# Mutating a minibinder against a glutamyl-tRNA reductase dimerisation domain

The surface covered by this 91-residue minibinder was mostly helical and hydrophobic, with a loop and several charged side chains along its edges. It belonged to a Chloroflexota protein annotated as containing a tetrapyrrole biosynthesis glutamyl-tRNA reductase dimerisation domain. All structures and outcomes here came from prediction rather than measurement, and real binding may differ.

Target sequence: MDNEASEEIVRTRLRHWFAPIVDEPSWRSNLVDAQAEQLLNWGMAQVEQTAVHSQRLPDEDANPLLEKGSTAVRLIMAGVNDLIGTIGKEPEFDLVDDTMTRLLKNLRWLTNQPLRPDNLRRVSQFNQARETEDREAAFQHLLALIQTDAP

Starting binder: SKKSKREMVKLASALIPIIQELQKTGDLKETIDKLKAVIDAYAKKNPNDKKVQNFIKFLRRVIEMSEENPEEGEEYLQILALVLMVYVARN

Co-folded model of the target and the binder:
């Protein structure tokens, strides 16, 4: 019961965490594959860093860490979108300064998490499943990145 | 307007590899000088294009933040590269 409920919570949060990257229609239709892969691999590395850190904690302790990671990714993408929305328009420098500062804080938090080299193979498998639009396989590879001791 | 968008995409595409080489060289000052040279060339090429000029104002502000905060300067330019890559990818 608790293991299945915990896995479903983790899966739901991972799907939510990645949705801004994986499921964005303009993302898939407008990107050159190499640039798309690089940006998605960056996002995957941030998720994996956070998830690896939380993988051996009880759900009570792990869920806040996953929520922090999801929030940081969401805030980074929101800040990126805000700055893109200003391109070509008269910039408001206070807004630029504030947004850049928030992006810096969130990126520093994410990049200070350790990345385990053993999980890079799973990032590649996730990218392959995403390219074939197999959402369930993509989700299972993300889940495996969080649970290194899971069967 | 289509011309403005093409010029902004070209400018963004030219800046990205300059920033990416910063990771290899670690030379923030040289990187900033290269970015400014490209930006200045586009400013001269498009003197009456309001959209391009506004984009250049934004780029210059981020470069100023990097100069004013050298301890964070590389990180600000990495953030700029991320913004530019997403912009190019969407256009």
């Amino acid at each position: 019961m608790d293991n299945e409920a915990s896995e479903e919570i983790v899966r739901t949060r991972l799907r939510h965490w990645f949705a801004p990257i994986v499921d964005e229609p303009s993302w898939r239709s407008n990107l050159v594959d190499a640039q798309a892969e690089q940006l998605l691999n960056w996002g995957m590395a941030q998720v994996e860093q956070t998830a690896v850190h939380s993988q051996r904690l009880p759900d009570e302790d792990a869920n806040p860490l996953l929520e922090k990671g999801s929030t940081a990714v969401r805030l980074i993408m929101a800040g990126v979108n805000d700055l893109i929305g200003t391109i070509g328009k008269e910039p408001e420098f206070d807004l630029v300064d504030d947004t850049m500062t928030r992006l810096l804080k969130n990126l520093r938090w994410l990049t200070n998490q350790p990345l385990r080299p053993d999980n890079l193979r799973r990032v590649s498998q996730f990218n392959q499943a995403r390219e074939t639009e197999d959402r369930e396989a993509a989700f299972q590879h993300l889940l495996a990145l969080i649970q290194t001791d899971a069967p | 307007s289509k011309k403005s968008k093409r010029e902004m995409v070209k400018l963004a595409s030219a800046l990205i590899p300059i920033i990416q080489e910063l990771q290899k060289t670690g030379d923030l000052k040289e990187t900033i000088d290269k970015l400014k040279a490209v930006i200045d060339a586009y400013a001269k090429k498009n003197p009456n294009d309001k959209k391009v000029q506004n984009f250049i104002k934004f780029l210059r502000r981020v470069i100023e933040m990097s100069e004013e905060n050298p301890e964070e300067g590389e990180e600000y330019l990495q953030i700029l590269a991320l913004v530019l890559m997403v912009y190019v990818a969407r256009n």

The binder's third and fourth helices made most of the contacts. Every mutation was made in the binder, on the running best, which at first was the starting design.

## Phe58→Met and Tyr76→Glu

Phe58, in helix 3, lay against the target's Leu83 and Val96, and Tyr76, in helix 4, against its Met100 and Leu104. The mutant was predicted to engage the target far less strongly than the starting design and was dropped.

It could not be placed reliably on the target. Burying a glutamate against nonpolar side chains was a plausible cost, although methionine may also have contributed.

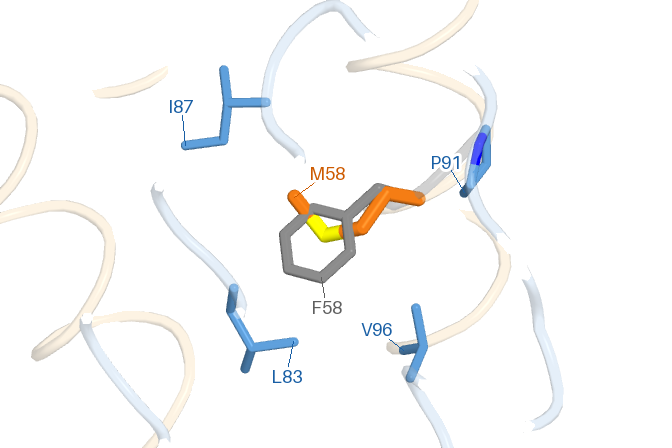
Phe58→Met near the target's Leu83 and Val96, overlaid on the earlier pose, with the old side chain gray, the new one orange and target residues blue. Throughout, dashed lines are the polar contacts of just the one model drawn; the text goes by what most predictions agree on, which may be fewer bonds.

## Arg61→His and Met65→Leu

In helix 3, Arg61 touched the target's Phe93 and formed a salt bridge with its Asp97, while Met65 met Asp97 and Met100. The mutant's predicted affinity came out ahead, and it became the running best.

His61 hydrogen-bonded to Asp97 and rested on both Phe93 and Val96, while Leu65 kept only Met100. A compact ring that can both pack and donate a hydrogen bond may suit this mixed patch, but neither mutation was tested alone.

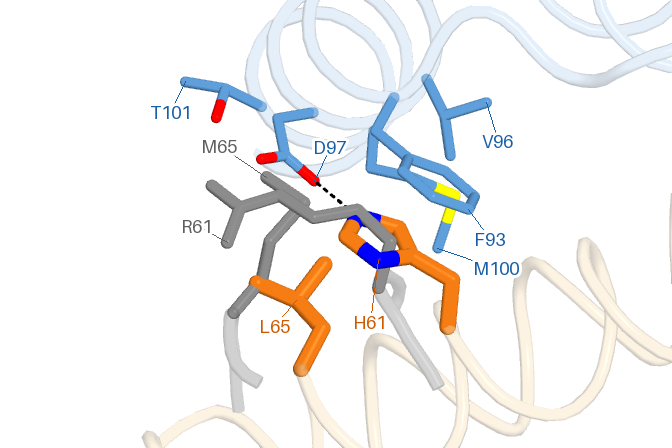
Arg61→His and Met65→Leu beside the target's Phe93, Val96, Asp97 and Met100.

## Gln20→His

Gln20, in helix 1, touched the target's Gln38. With histidine there, the binder was expected to grip about as well as before, so the running best stood.

His20 kept that contact, suggesting that either polar side chain served. Elsewhere, the binder's Phe58 lost touch with the target's Leu83.

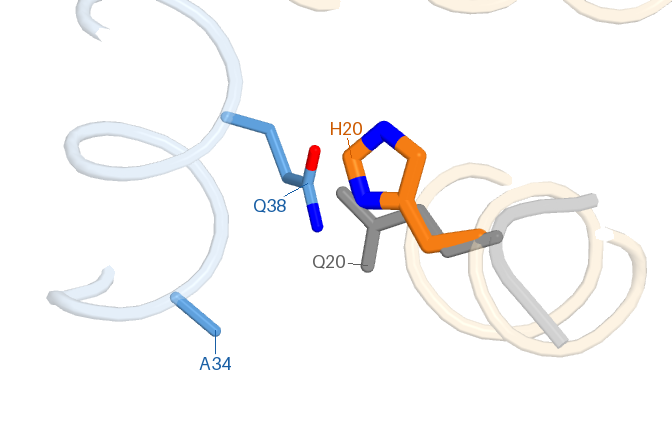
Gln20→His near the target's Ala34 and Gln38.

## His61→Ile and Glu75→Ile

His61 supplied the hydrogen bond to the target's Asp97. Glu75, in helix 4, lay against the target's Leu104 and formed a salt bridge with its Arg108. Relative to the running best, the pair weakened the predicted interaction and was discarded.

Ile61 touched the target's Pro91, Phe93 and Val96, Ile75 retained only Leu104, and the binder shifted. Hydrophobic contact apparently did not repay the lost hydrogen bond and salt bridge.

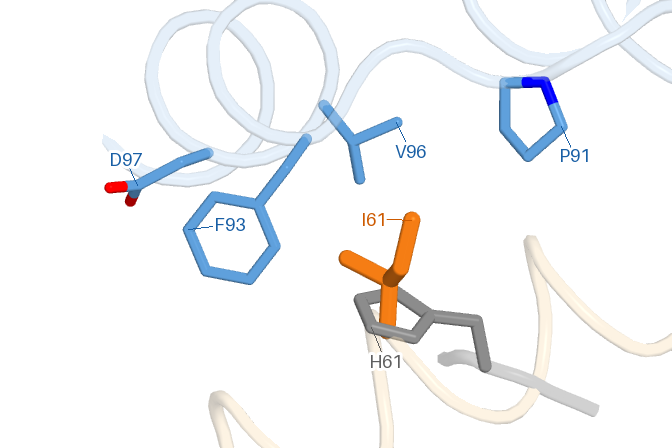
His61→Ile among the target's Pro91, Phe93, Val96 and Asp97.

## Glu72→Arg

Glu72, in helix 4, rested on the target's Leu104. The mutant was predicted to engage the target as strongly as the running best and was not kept.

Arg72 only grazed the target's Leu104 and Arg108, and the binder's Leu65 lost its contact with the target's Met100. Tolerance of a charge reversal suggested that position 72 contributed little.

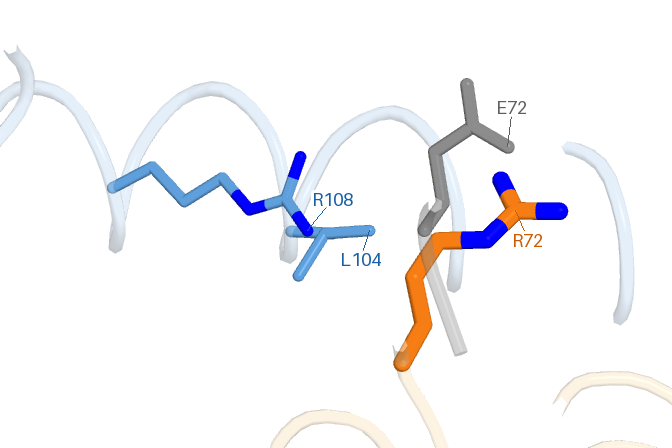
Glu72→Arg near the target's Leu104 and Arg108.

## Tyr87→Leu

Tyr87, at the end of helix 4, lay on the target's Ile84 and Ile87. The mutant's computed affinity came out far ahead, making it the new running best.

Leu87 kept both isoleucine contacts and made a backbone hydrogen bond to the target's Gln35. The binder's Val86 also reached Gln35, its Phe58 met the target's Ile87, and its Glu71 gained a backbone hydrogen bond to the target's Arg108, although some other contacts lapsed. The smaller side chain probably let the whole helix seat better.

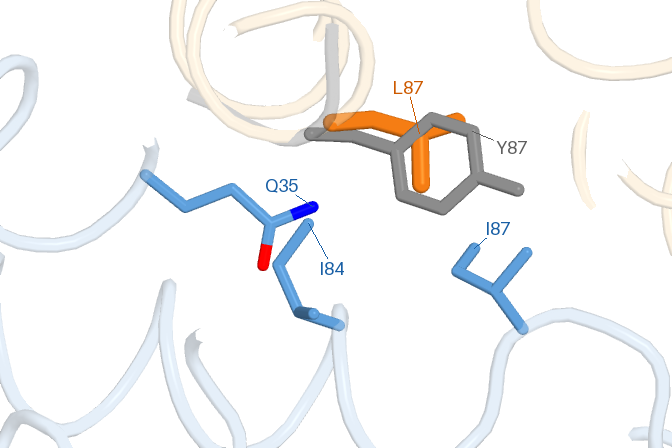
Tyr87→Leu with the target's Gln35, Ile84 and Ile87, the old binder overlaid on the new pose.

## Lys51→Tyr and Phe55→Met

In helix 3, Lys51 touched Gly88 of the target's loop, and Phe55 touched the neighbouring Ile87. With both mutations, the modelled grip was about the same, and neither was carried forward.

Tyr51 and Met55 kept the same partners. This edge seemed to need cover more than a particular side-chain shape.

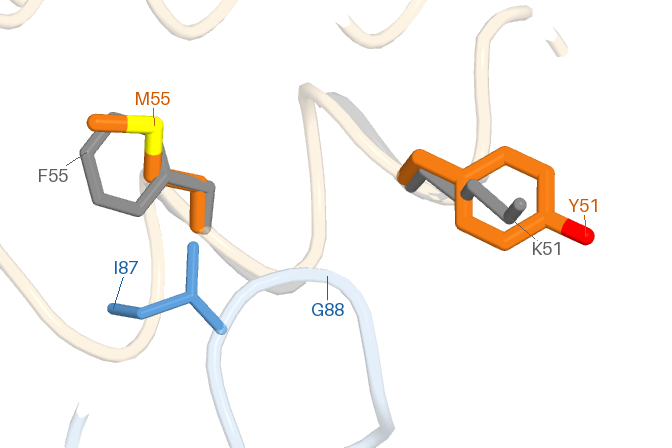
Lys51→Tyr and Phe55→Met beside the target's Ile87 and Gly88.

## Leu65→Met and Ala89→Met

Leu65 touched the target's Met100, while Ala89, in the binder's tail, met the target's Ala34, Gln35 and Gln38. The pair made the predicted interaction neither stronger nor weaker, leaving the running best unchanged.

Met65 regained the target's Asp97, and Met89 had the same partners as alanine. That methionine could return to position 65 hinted, without proving it, that His61 had mattered more in the earlier double mutant.

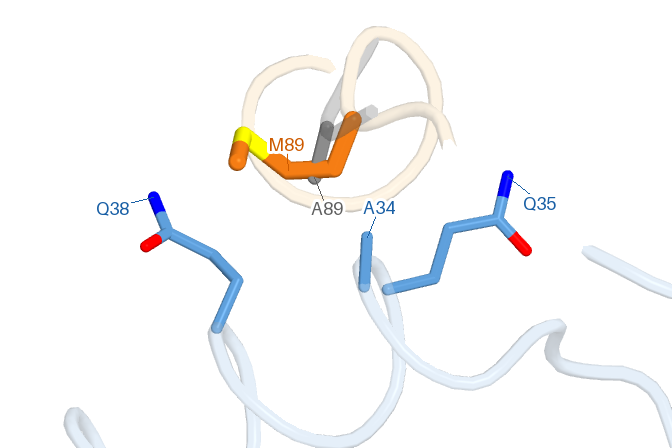
Ala89→Met beside the target's Ala34, Gln35 and Gln38.

## Ile79→Leu and Val86→Lys

Both positions lay in helix 4. Ile79 nestled among the target's Met100, Leu103, Leu104 and Leu107, and Val86 among its Leu31, Gln35, Leu39, Val80 and Ile84. The mutant was predicted to engage the target far less strongly and was dropped.

No dependable binding arrangement emerged. A long, charged lysine would fit poorly in valine's largely hydrophobic pocket, but the altered branching at position 79 could also have been responsible.

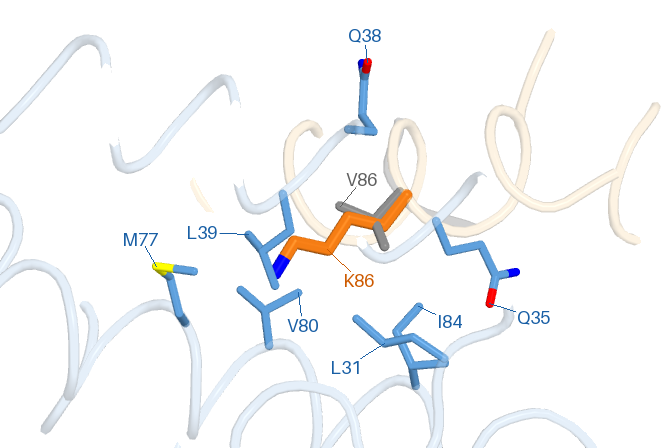
Val86→Lys among the target's Leu31, Gln35, Leu39, Val80 and Ile84, overlaid on the earlier pose.

## His61→Met and Ile79→Leu

His61 lay on the target's Phe93 and Val96 and bonded to its Asp97, while Ile79 occupied the leucine-rich patch. The mutant's expected affinity fell far behind that of the running best, which stayed in place.

Again the binder's position was uncertain. Methionine could not replace histidine's hydrogen bond. Ile79→Leu had now appeared in two large predicted losses, which made it suspect, though each time another mutation offered an explanation.

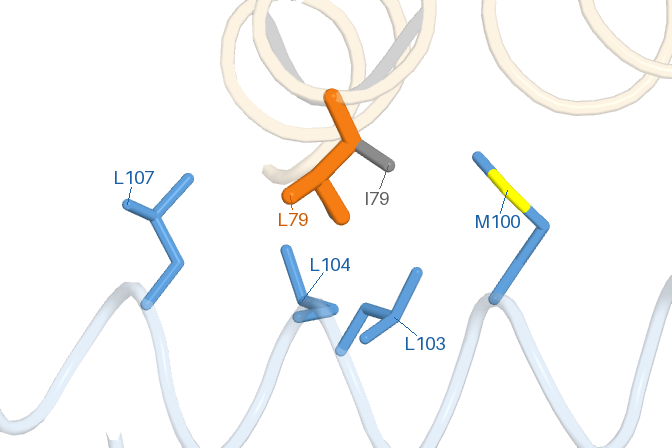
Ile79→Leu among the target's Met100, Leu103, Leu104 and Leu107, overlaid on the earlier pose.

## His61→Ile

Here His61, the partner of the target's Phe93, Val96 and Asp97, was changed alone. With isoleucine, the binder was predicted to grip far worse, and histidine was retained.

The mutant had no convincing placement, so this mutation was enough to disrupt the modelled complex. Since arginine had been workable here and both nonpolar replacements accompanied losses, Asp97 probably needed a polar partner.

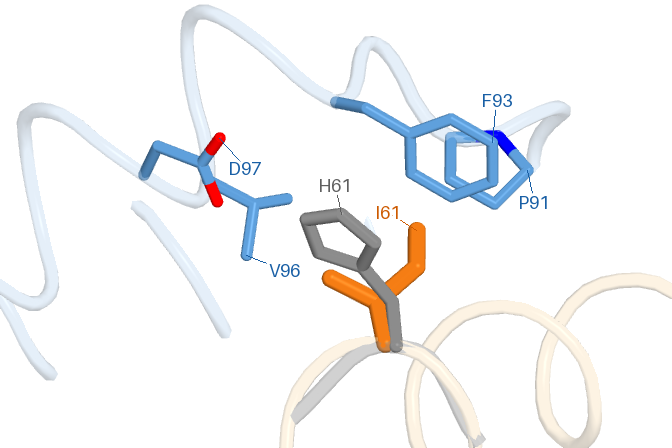
His61→Ile near the target's Phe93, Val96 and Asp97, overlaid on the earlier pose.

## Tyr76→His and Asn91→Ser

Tyr76 covered the target's Met100 and Leu104, and the binder's terminal Asn91 hydrogen-bonded to the backbone of the target's Ala34. These mutations left the predicted strength of the interaction about level and were not adopted.

His76 kept both of tyrosine's contacts, whereas Ser91 merely brushed Ala34. The binder's Glu72 gained a salt bridge with the target's Arg108, and its Val62 lost the target's Met100. A smaller polar ring seemed adequate at position 76, and the terminal hydrogen bond dispensable.

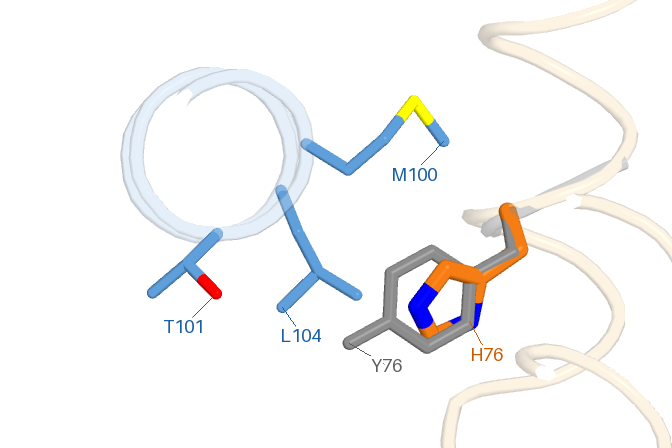
Tyr76→His beside the target's Met100, Thr101 and Leu104.

## Phe58→Leu

Phe58 now lay against the target's Ile87 and Val96. The mutant was expected to engage the target as strongly as the running best, so phenylalanine stayed.

Leu58 kept only Val96, while the binder's Val83 gained contact with the target's Ile84. A ring appeared unnecessary here, which pointed tentatively to Tyr76→Glu as the greater problem in the first mutant.

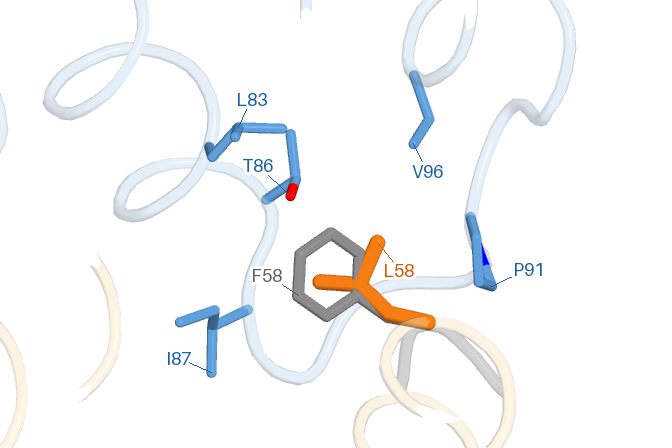
Phe58→Leu near the target's Leu83, Ile87 and Val96.

## Lys51→Glu and Tyr76→Phe

Lys51 touched the target's Gly88, and Tyr76 its Met100 and Leu104. The mutant's predicted affinity came out far behind, and it was set aside.

Glu51 sat near the target's Glu92, while Phe76 met the target's Leu115 instead of its former partners. The binder also lost Val62's contact with Met100 and Glu71's bond to Arg108. Repulsion between the glutamates was a plausible cause, but removal of tyrosine's hydroxyl could not be excluded.

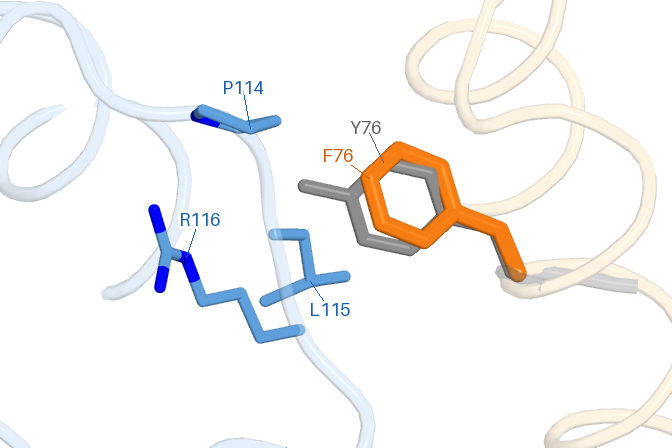
Tyr76→Phe near the target's Pro114, Leu115 and Arg116, the old binder overlaid on the new pose.

## Gln78→Val

Gln78, in helix 4, only skimmed the target's Leu107. With valine, the modelled grip was far worse, and the mutation was not kept.

Val78 found no lasting partner. The binder shifted, bringing its Glu75 to the target's Leu115 and its Leu82 to the target's Leu142, and losing contacts with Met100 and Arg108. Glutamine's faint contact did not explain so large a change, though valine's low helix propensity may have played a part.

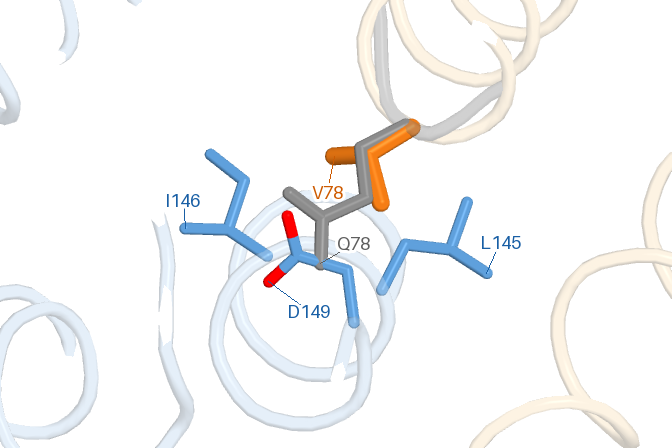
Gln78→Val near the target's Leu145, Ile146 and Asp149, the old binder overlaid on the new pose.

## The overall best design

The best design carried Arg61→His, Met65→Leu and Tyr87→Leu. It was predicted to bind far better than the starting design, with a confidently modelled interface.

Final binder: SKKSKREMVKLASALIPIIQELQKTGDLKETIDKLKAVIDAYAKKNPNDKKVQNFIKFLRHVIELSEENPEEGEEYLQILALVLMVLVARN

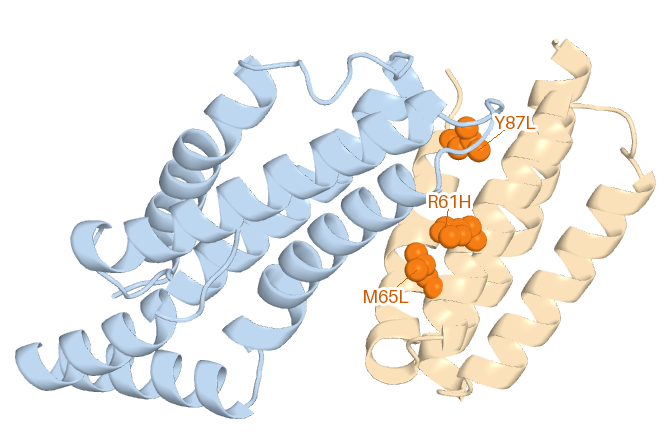
The whole final complex, with the target pale blue, the binder pale orange and side chains that differ from the start as orange spheres.

## What this target wants

The predictions favored a hydrophobic face on the binder's helix 4, with Ile79, Leu82, Val83 and Val86 covering the target's nonpolar helices. The clearest gain came from leucine in place of tyrosine at position 87, against the target's Ile84 and Ile87.

Around that core, the favored design offered the target's Asp97 a hydrogen-bonding side chain at position 61, best histidine among those tried, and paired Glu75 with the target's Arg108. Binder position 58 accepted phenylalanine or leucine, and position 76 tyrosine or histidine. Positions 20, 55, 65, 72, 89 and 91 tolerated the replacements tried.

The predictions argued most directly against isoleucine at binder position 61 and valine at 78. On the less certain evidence of double mutants, they also discouraged charges at 76 and 86, glutamate at 51, phenylalanine at 76, isoleucine at 75 and leucine at 79.